# Minibinder design against a PepSY domain-containing protein

The target was a PepSY domain-containing protein from Planctomycetota.

Target sequence: MAAQKQEEKHPDHDKPVHPQMNGIVGEQVMHQLGQPSGLLRVQVRKLWEDRYRVNIFVGVDAACATVAHSYFLVVDGEGKIVASTPKITRKY

Starting design: MSVDDFDWKSPDAPDAVVIYLKKEGSKYSREQLYQAGLTAIEMARKAGLPEFHYAALKEFAEEIR

A model of the two together, with the target as the first chain:
Amino acid sequence: MAAQKQEEKHPDHDKPVHPQMNGIVGEQVMHQLGQPSGLLRVQVRKLWEDRYRVNIFVGVDAACATVAHSYFLVVDGEGKIVASTPKITRKY
Amino acid sequence: MSVDDFDWKSPDAPDAVVIYLKKEGSKYSREQLYQAGLTAIEMARKAGLPEFHYAALKEFAEEIR
């Protein structure tokens, strides 16, 4: 039942937030990488099944955005990063 | 659609190919999908893309092999 729909206008269900897997994956990348100065966007794209591309956009504004980091990821059913290409290392 | 029709000047082309082949793959035989994957990897290499941009293509082709 959507009993939690009155919380902040999201019509949520009581199941896990796996439909928001992109958010989990993006947060894990940022946790390992650190947050760059001028972070504009963390773009997460599901390629297929449990494979993702994460692009980290930086710049002073959207007109000057560049991709500072790009990762191909394999994740598990909970969204934990199992493998990354290239390896994610802390830069910030 | 041919692998040659993707925009290989873009670093997004390898992922776009994988997405296409996964989405439309039922139109093609396993052999055709594998050969398309190999061709796309070669196109990415010829375009000078670093491996992490076409890592998904490599994994896709390995799954089909």
């Amino acid at each position: 039942m959507a009993a939690q729909k009155q919380e902040e206008k999201h019509p949520d269900h009581d199941k896990p937030v796996h439909p928001q897997m992109n958010g989990i994956v993006g947060e894990q990348v940022m946790h390992q990488l650190g947050q760059p100065s001028g972070l504009l966007r963390v773009q997460v794209r599901k390629l297929w099944e449990d494979r993702y591309r994460v692009n980290i956009f930086v710049g002073v504004d959207a007109a000057c955005a560049t991709v500072a980091h790009s990762y191909f990821l394999v994740v598990d059913g909970e969204g934990k990063i199992v493998a990354s290409t290239p390896k994610i290392t802390r830069k910030y | 659609m041919s692998v040659d029709d993707f925009d290989w000047k873009s670093p997004d082309a390898p992922d776009a190919v994988v997405i296409y082949l996964k989405k439309e793959g039922s139109k093609y035989s396993r052999e055709q999908l594998y050969q398309a994957g190999l061709t796309a990897i070669e196109m990415a290499r010829k375009a000078g893309l670093p491996e992490f941009h076409y890592a998904a293509l490599k994994e896709f082709a390995e799954e089909i092999r």

Every structure and binding outcome described here was predicted by computation, and none was measured.

## Helices 1 and 3 against the target's strands

In step 1, K22F gave neither a better nor a poorer predicted binder than the starting design. Lys22, in the binder's helix 1, lay against target Trp48. Phenylalanine kept that contact and also reached target Glu49 in the adjoining loop, while binder Phe60 came to touch Trp48. The extra aromatic contact brought no clear benefit, and the mutation was not kept.

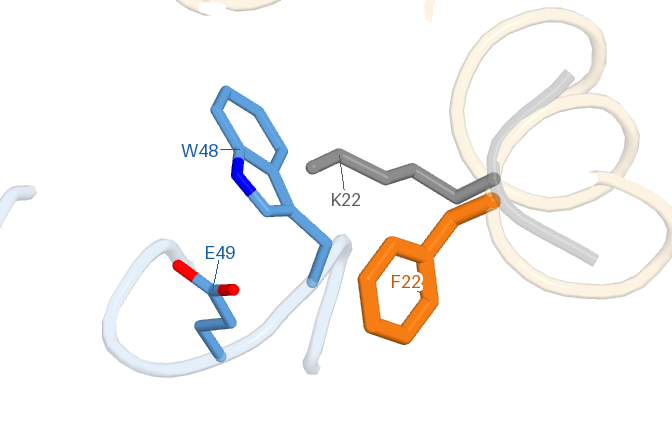
K22F beside target Trp48 and Glu49, with the old side chain in gray, the new one in orange and the target's residues in blue. The close-ups each come from a single predicted structure, whose polar contacts are dashed; the discussion ignores those that don't recur across predictions.

Step 2, F52Y+A55M in helix 3, produced a much poorer predicted binder. Like the phenylalanine it replaced, Tyr52 rested on target Ser70, Thr85 and Pro86 and made a backbone hydrogen bond to target Arg53. Met55 touched target Phe72 and Thr85, as alanine had. The unchanged partners did not explain the loss. The longer methionine may have been hard to accommodate, but this step alone could not separate the two mutations.

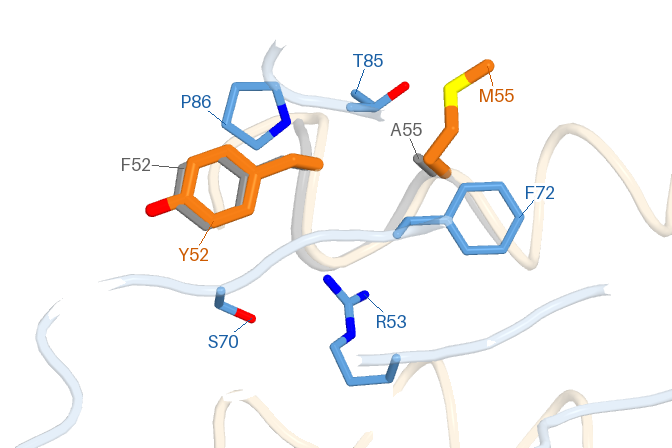
F52Y+A55M with target Arg53, Ser70, Phe72, Thr85 and Pro86.

With I19L in step 3, the design became a poorer predicted binder than the start. Ile19 in helix 1 sat against target Leu47. Leucine kept that contact and added one with target Arg45, and binder Glu63 gained a hydrogen bond to target Trp48. These gains did not account for the result. Since the two side chains differ only in where they branch, the shape of isoleucine may have suited Leu47 better.

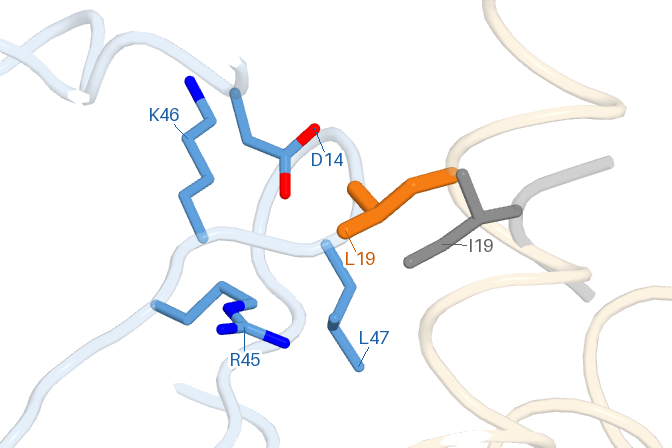
I19L near target Asp14, Arg45, Lys46 and Leu47.

Step 4 combined K22Y+E59Q and yielded a better predicted binder. Where Lys22 had touched only target Trp48, tyrosine also lay against target Glu49 and formed a hydrogen bond with it. In helix 3, Gln59 kept the glutamate's contacts with target Trp48 and Phe72 but exchanged its salt bridge to target Arg51 for a hydrogen bond. Binder Phe60 gained contact with Trp48, and binder Ala56 lost it.

Tyrosine offers both a ring for the tryptophan and a hydroxyl for the neighbouring carboxylate, while glutamine preserves the reach of glutamate without its charge. Either could have helped, as neither was tried alone. Both were carried forward in the best design so far.

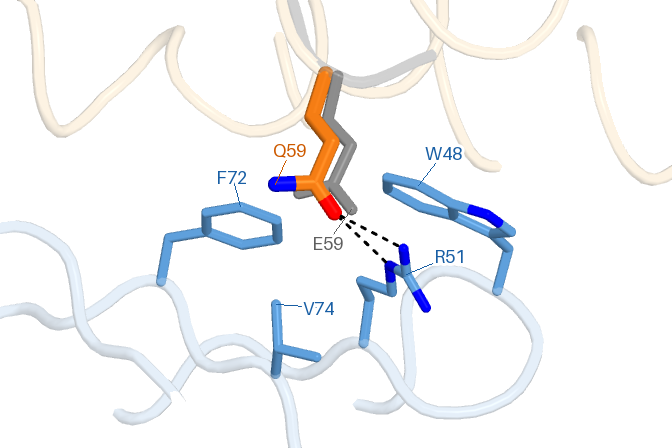
E59Q among target Trp48, Arg51, Phe72 and Val74.

## The target's arginines and the surface around Phe72

In step 5, E63F made a much poorer predicted binder than the best design so far. Glu63, near the end of helix 3, had formed a salt bridge with target Arg51. Phenylalanine gave that up and leaned on target Trp48 and Glu49 instead. A bulky, uncharged ring was probably a poor match for this charged edge of the site.

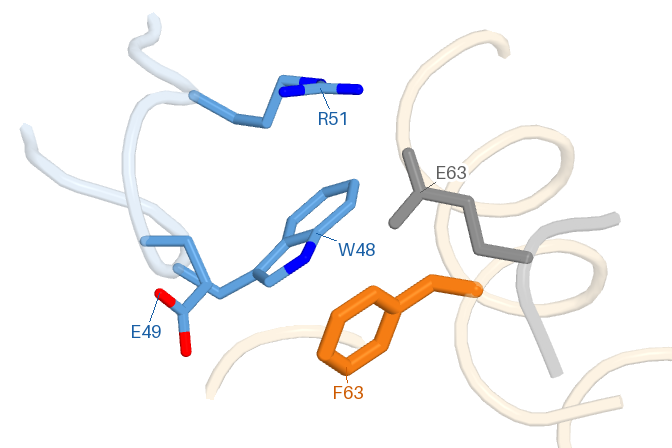
E63F with target Trp48, Glu49 and Arg51.

D15V, in step 6, led to a far poorer predicted binder. Asp15 in helix 1 had touched target Leu47 and formed a salt bridge with target Arg53. The valine variant could not be placed reliably on the target, so its contacts were unknown. Valine cannot pair with an arginine's charge, which made the missing carboxylate a likely cause.

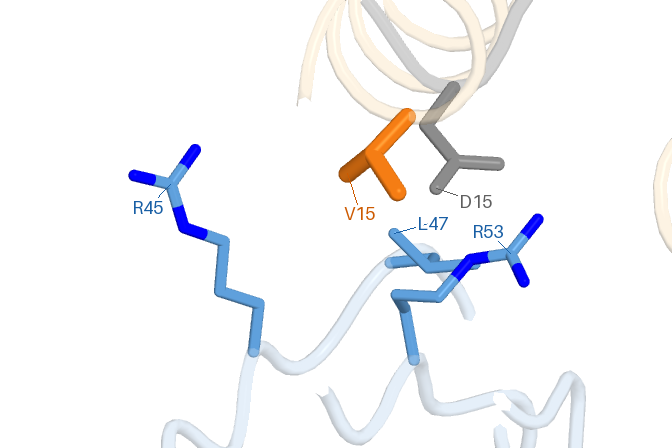
D15V and target Arg45, Leu47 and Arg53.

Step 7 tried A55M alone, and the result was a much poorer predicted binder. Methionine met the same target residues as alanine, Phe72 and Thr85, but the surrounding contacts changed. Binder His53 lost its backbone hydrogen bond to target Arg53, and binder Gln59 lost its hydrogen bond to target Arg51. A new salt bridge from binder Asp15 to target Arg45 did not compensate, nor did new contacts from binder Val18 to target Leu47 and from binder Phe52 to target Arg53. The larger side chain may have nudged helix 3 out of position, and it could have been enough to cause the loss in step 2.

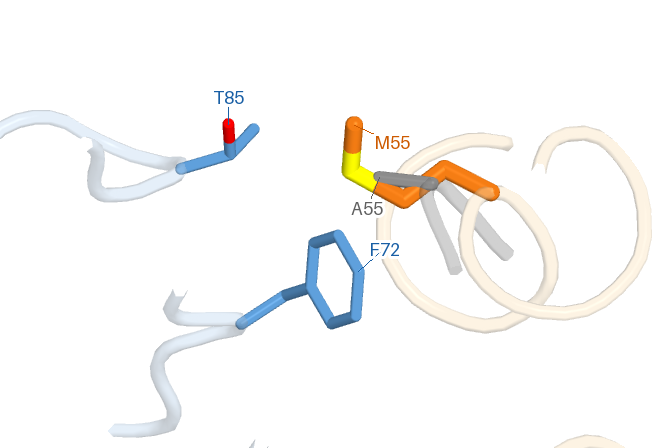
A55M facing target Phe72 and Thr85.

V18I+A55D gave a poorer predicted binder in step 8. In helix 1, Ile18 kept the valine's contact with target Trp48 and extended to target Leu47. Asp55 stayed on target Phe72, left target Thr85 and formed a salt bridge with target Arg53. Meanwhile, binder Phe52 lost its backbone hydrogen bond to that arginine and its contact with Thr85, and binder Tyr22 lost its hydrogen bond to target Glu49. Binder Glu63 came against Trp48, close to the like charge of Glu49. Placing a carboxylate against an aromatic ring may have cost more than the salt bridge returned, although the effect of V18I could not be separated.

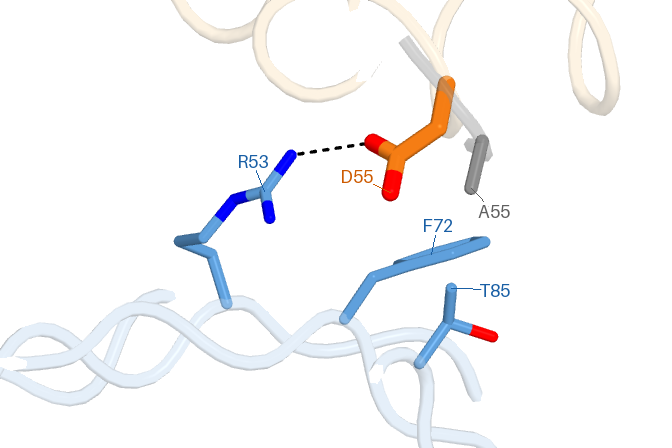
A55D with target Arg53, Phe72 and Thr85.

Step 9, A55I, resulted in a much poorer predicted binder. Isoleucine retained the alanine's contacts with target Phe72 and Thr85. Farther away, target Glu49 again lost its hydrogen bond with binder Tyr22 and had the negative charge of binder Glu63 nearby. Since flexible, branched and acidic replacements had all appeared in poorer designs, the simplest inference was that position 55 had room for little more than a methyl group.

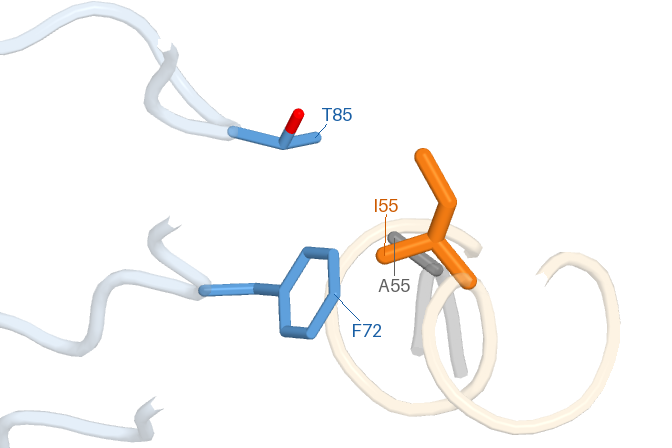
A55I facing target Phe72 and Thr85.

In step 10, I19E turned the design into a poorer predicted binder. Glutamate still touched target Leu47, as isoleucine had, and added a salt bridge to target Arg45. The hydrogen bond between binder Tyr22 and target Glu49 disappeared. A well-fitted nonpolar side chain against Leu47 seemed to be worth more here than a new charge pair, and Ile19 stayed.

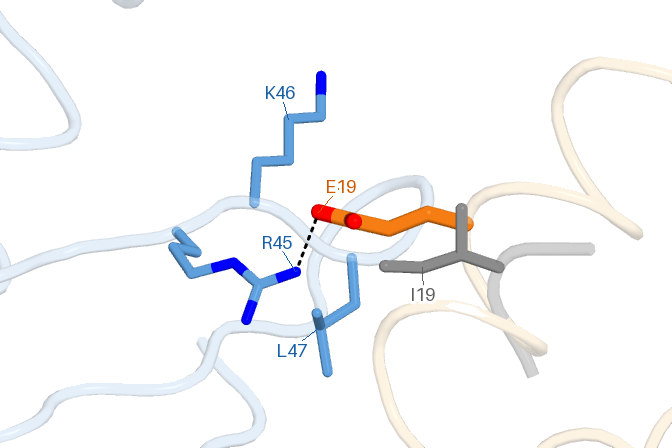
I19E beside target Arg45, Lys46 and Leu47.

## Helix 3 near target Ser70

Step 11 introduced H53Y, which made a better predicted binder. Binder His53 had engaged the target through a backbone hydrogen bond to Arg53. Tyrosine preserved that bond and also settled against Ser70 on a target strand. Its larger ring probably covered surface that histidine had left open, with no loss of contacts elsewhere. H53Y joined K22Y+E59Q in the best design so far.

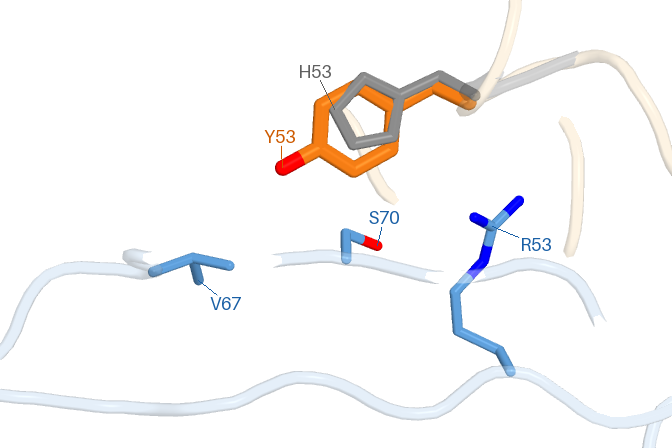
H53Y with target Arg53, Val67 and Ser70.

After F52I+Y54N in step 12, the design was a comparable predicted binder. Ile52 retained the backbone hydrogen bond to target Arg53 and the contact with target Pro86, but no longer reached target Ser70 or Thr85. Binder Tyr54 had only grazed Arg53, and asparagine found no consistent partner on the target. Binder Tyr53 also lost its backbone hydrogen bond to that arginine. These losses had little net effect, suggesting that neither replaced ring was essential. The pair was not carried forward.

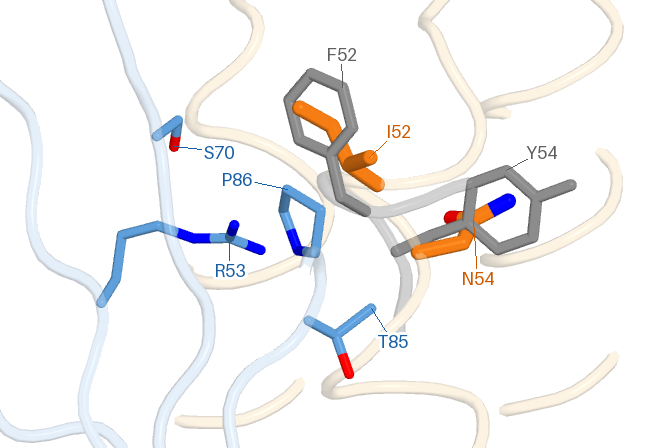
F52I+Y54N with target Arg53, Ser70, Thr85 and Pro86.

## Around target Arg51 and Arg53

Q59I, in step 13, gave a much poorer predicted binder. Isoleucine still lay against target Trp48 and Phe72 but could not replace the glutamine's hydrogen bond to target Arg51. Binder Asp15 gained a salt bridge to target Arg45, which did not rescue the design. Glutamate and glutamine had both offered a slender stem to the aromatic rings and a polar tip to Arg51, and the branched, nonpolar isoleucine probably suffered from lacking that combination.

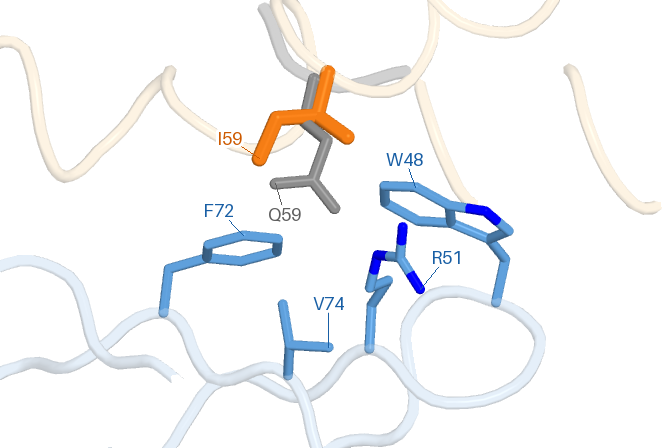
Q59I among target Trp48, Arg51, Phe72 and Val74.

Step 14 made the mutation D15N and produced a far poorer predicted binder. Aspartate had contacted target Leu47 and paired with target Arg53, whereas the asparagine variant had no trustworthy bound arrangement from which to read contacts. Asparagine is nearly the same size as aspartate and remains polar, but it is neutral. Together with D15V, this pointed to the negative charge as the important property at position 15.

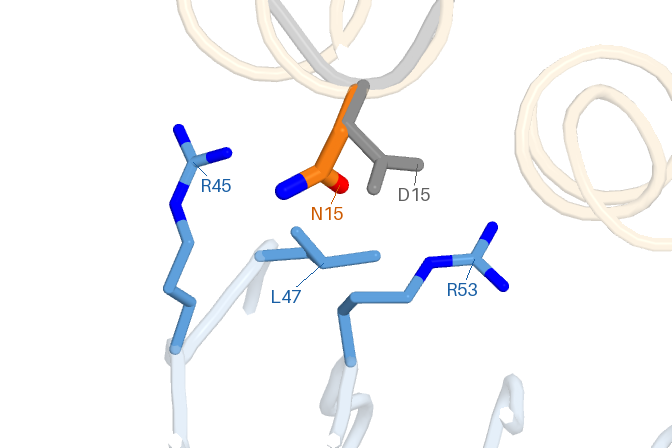
D15N, with the variant superimposed on the earlier design's pose, beside target Arg45, Leu47 and Arg53.

With E63Y in step 15, the design was a much poorer predicted binder. In the best design so far, Glu63 made a hydrogen bond to target Trp48 as well as its salt bridge to target Arg51. Tyrosine traded both for a hydrogen bond to target Glu49. The result resembled that of E63F, suggesting that a hydroxyl was not enough to make a large, neutral ring acceptable here.

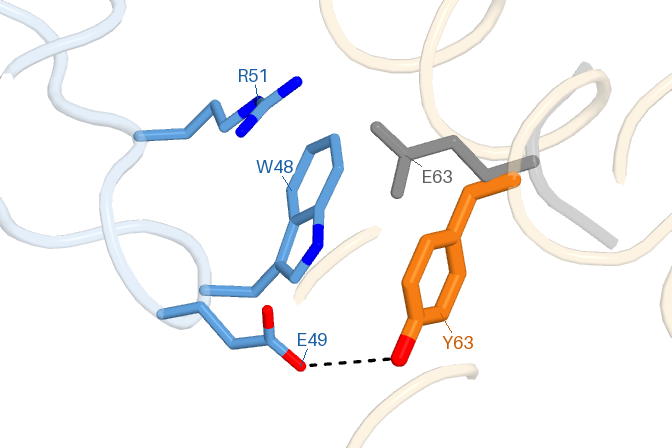
E63Y with target Trp48, Glu49 and Arg51.

Step 16 paired I19V+E63F and gave a poorer predicted binder. Valine, one carbon smaller than isoleucine, remained against target Leu47. Phe63 touched target Trp48 but lacked the glutamate's hydrogen bond to it and the salt bridge to target Arg51. E63F had been harmful alone and was a plausible cause. The drop was smaller than in step 5, but the design had since acquired H53Y, so the difference could not be credited to valine.

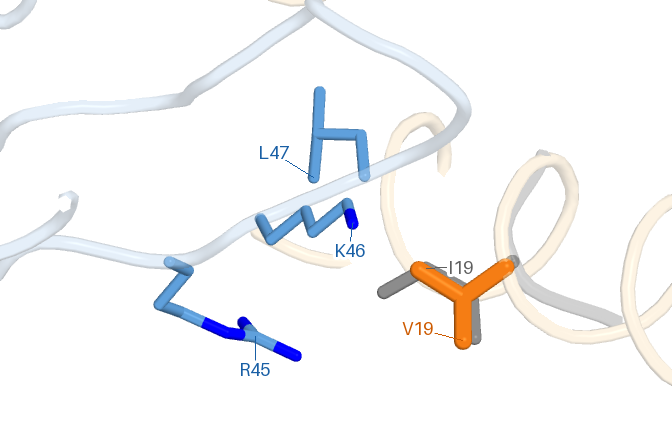
I19V beside target Arg45, Lys46 and Leu47.

## Along the face of helix 3

In step 17, F52Y alone left the design an equally good predicted binder, or nearly so. Tyrosine reproduced the phenylalanine's contacts with target Ser70, Thr85 and Pro86, along with the backbone hydrogen bond to target Arg53. The added hydroxyl found no new partner, and Phe52 was retained. This tolerance further implicated A55M in the outcome of step 2.

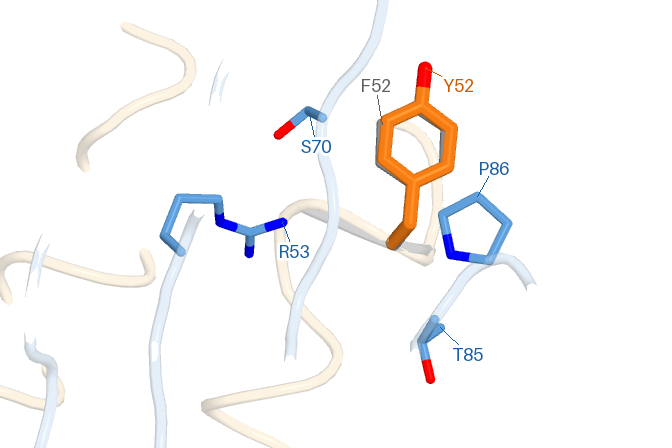
F52Y with target Arg53, Ser70, Thr85 and Pro86.

E63D, in step 18, gave a predicted binder on a par with the best design so far. The shorter aspartate only brushed target Trp48 and Arg51, where glutamate had made a hydrogen bond and a salt bridge. Those direct bonds therefore seemed dispensable. The aromatic replacements had more likely suffered from their bulk, from removing negative charge near Arg51, or from both. Glu63 was kept.

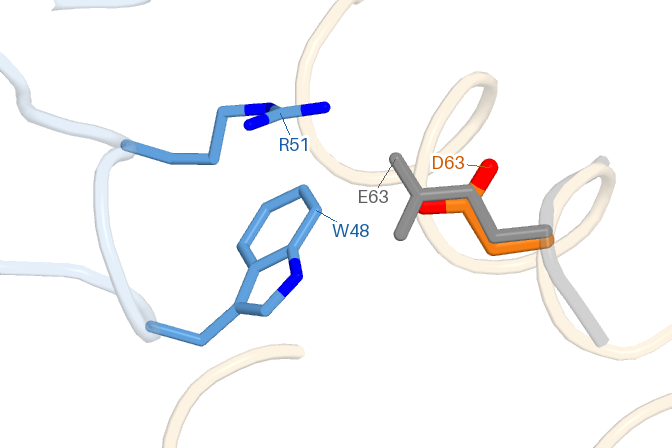
E63D near target Trp48 and Arg51.

Step 19, A56P, yielded a better predicted binder. Ala56 had touched only target Phe72, while proline also reached target Leu47 and Trp48. Binder Asp15 additionally came against target Arg45 and formed a salt bridge with it. Proline often disrupts a helix because it lacks a backbone amide hydrogen, but here its compact ring appeared to fill a nonpolar space well enough to outweigh any such cost. The mutation was kept.

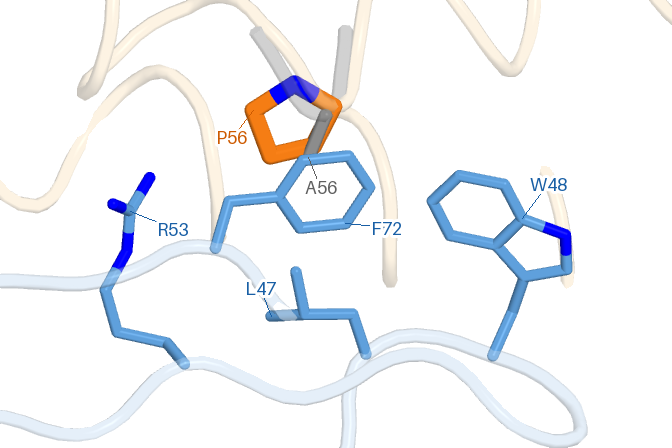
A56P among target Leu47, Trp48, Arg53 and Phe72.

## The whole interface

The best design overall carried K22Y+H53Y+A56P+E59Q. It was a much better predicted binder than the starting design, and its interface was modelled with confidence.

Final sequence: MSVDDFDWKSPDAPDAVVIYLYKEGSKYSREQLYQAGLTAIEMARKAGLPEFYYAPLKQFAEEIR

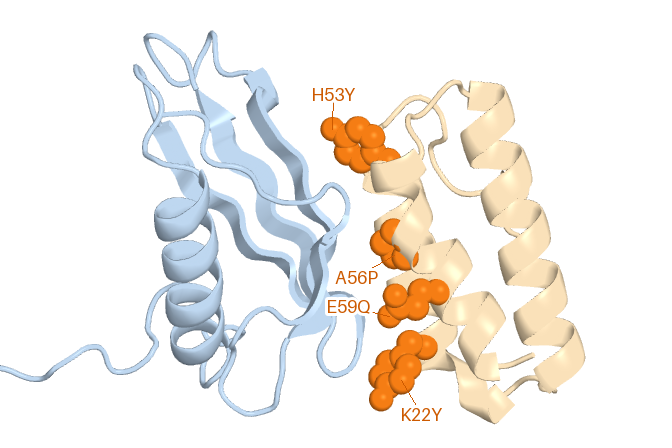
The final complex, with the target in pale blue, the binder in pale orange and the side chains that differ from the start as orange spheres.

The predictions favored a binder that covered target Leu47, Trp48 and Phe72 with closely fitting side chains and offered acidic or polar partners to the surrounding arginines. On helix 1, this meant a negative charge at position 15 for target Arg45 and Arg53, with binder Asp12 also pairing with Arg45 in the final model. Isoleucine was preferred at position 19 against Leu47. Binder Val18 and Tyr22 covered Trp48, although the benefit of Tyr22 was seen only together with Gln59.

On helix 3, the predictions favored tyrosine at position 53 against target Ser70, a small alanine at 55 against target Phe72 and Thr85, and proline at 56 in the nonpolar centre. Position 59 suited a slender polar side chain that could reach target Arg51, with binder Phe60 beside it on Trp48. Position 63 accepted either acidic residue, and position 52 tolerated some variation.

The changes to avoid, according to the predictions, were neutralizing position 15, enlarging 55, putting leucine or glutamate at 19, and placing a branched nonpolar residue at 59 or an aromatic ring at 63. An added contact or salt bridge was not in itself enough to make a better predicted binder.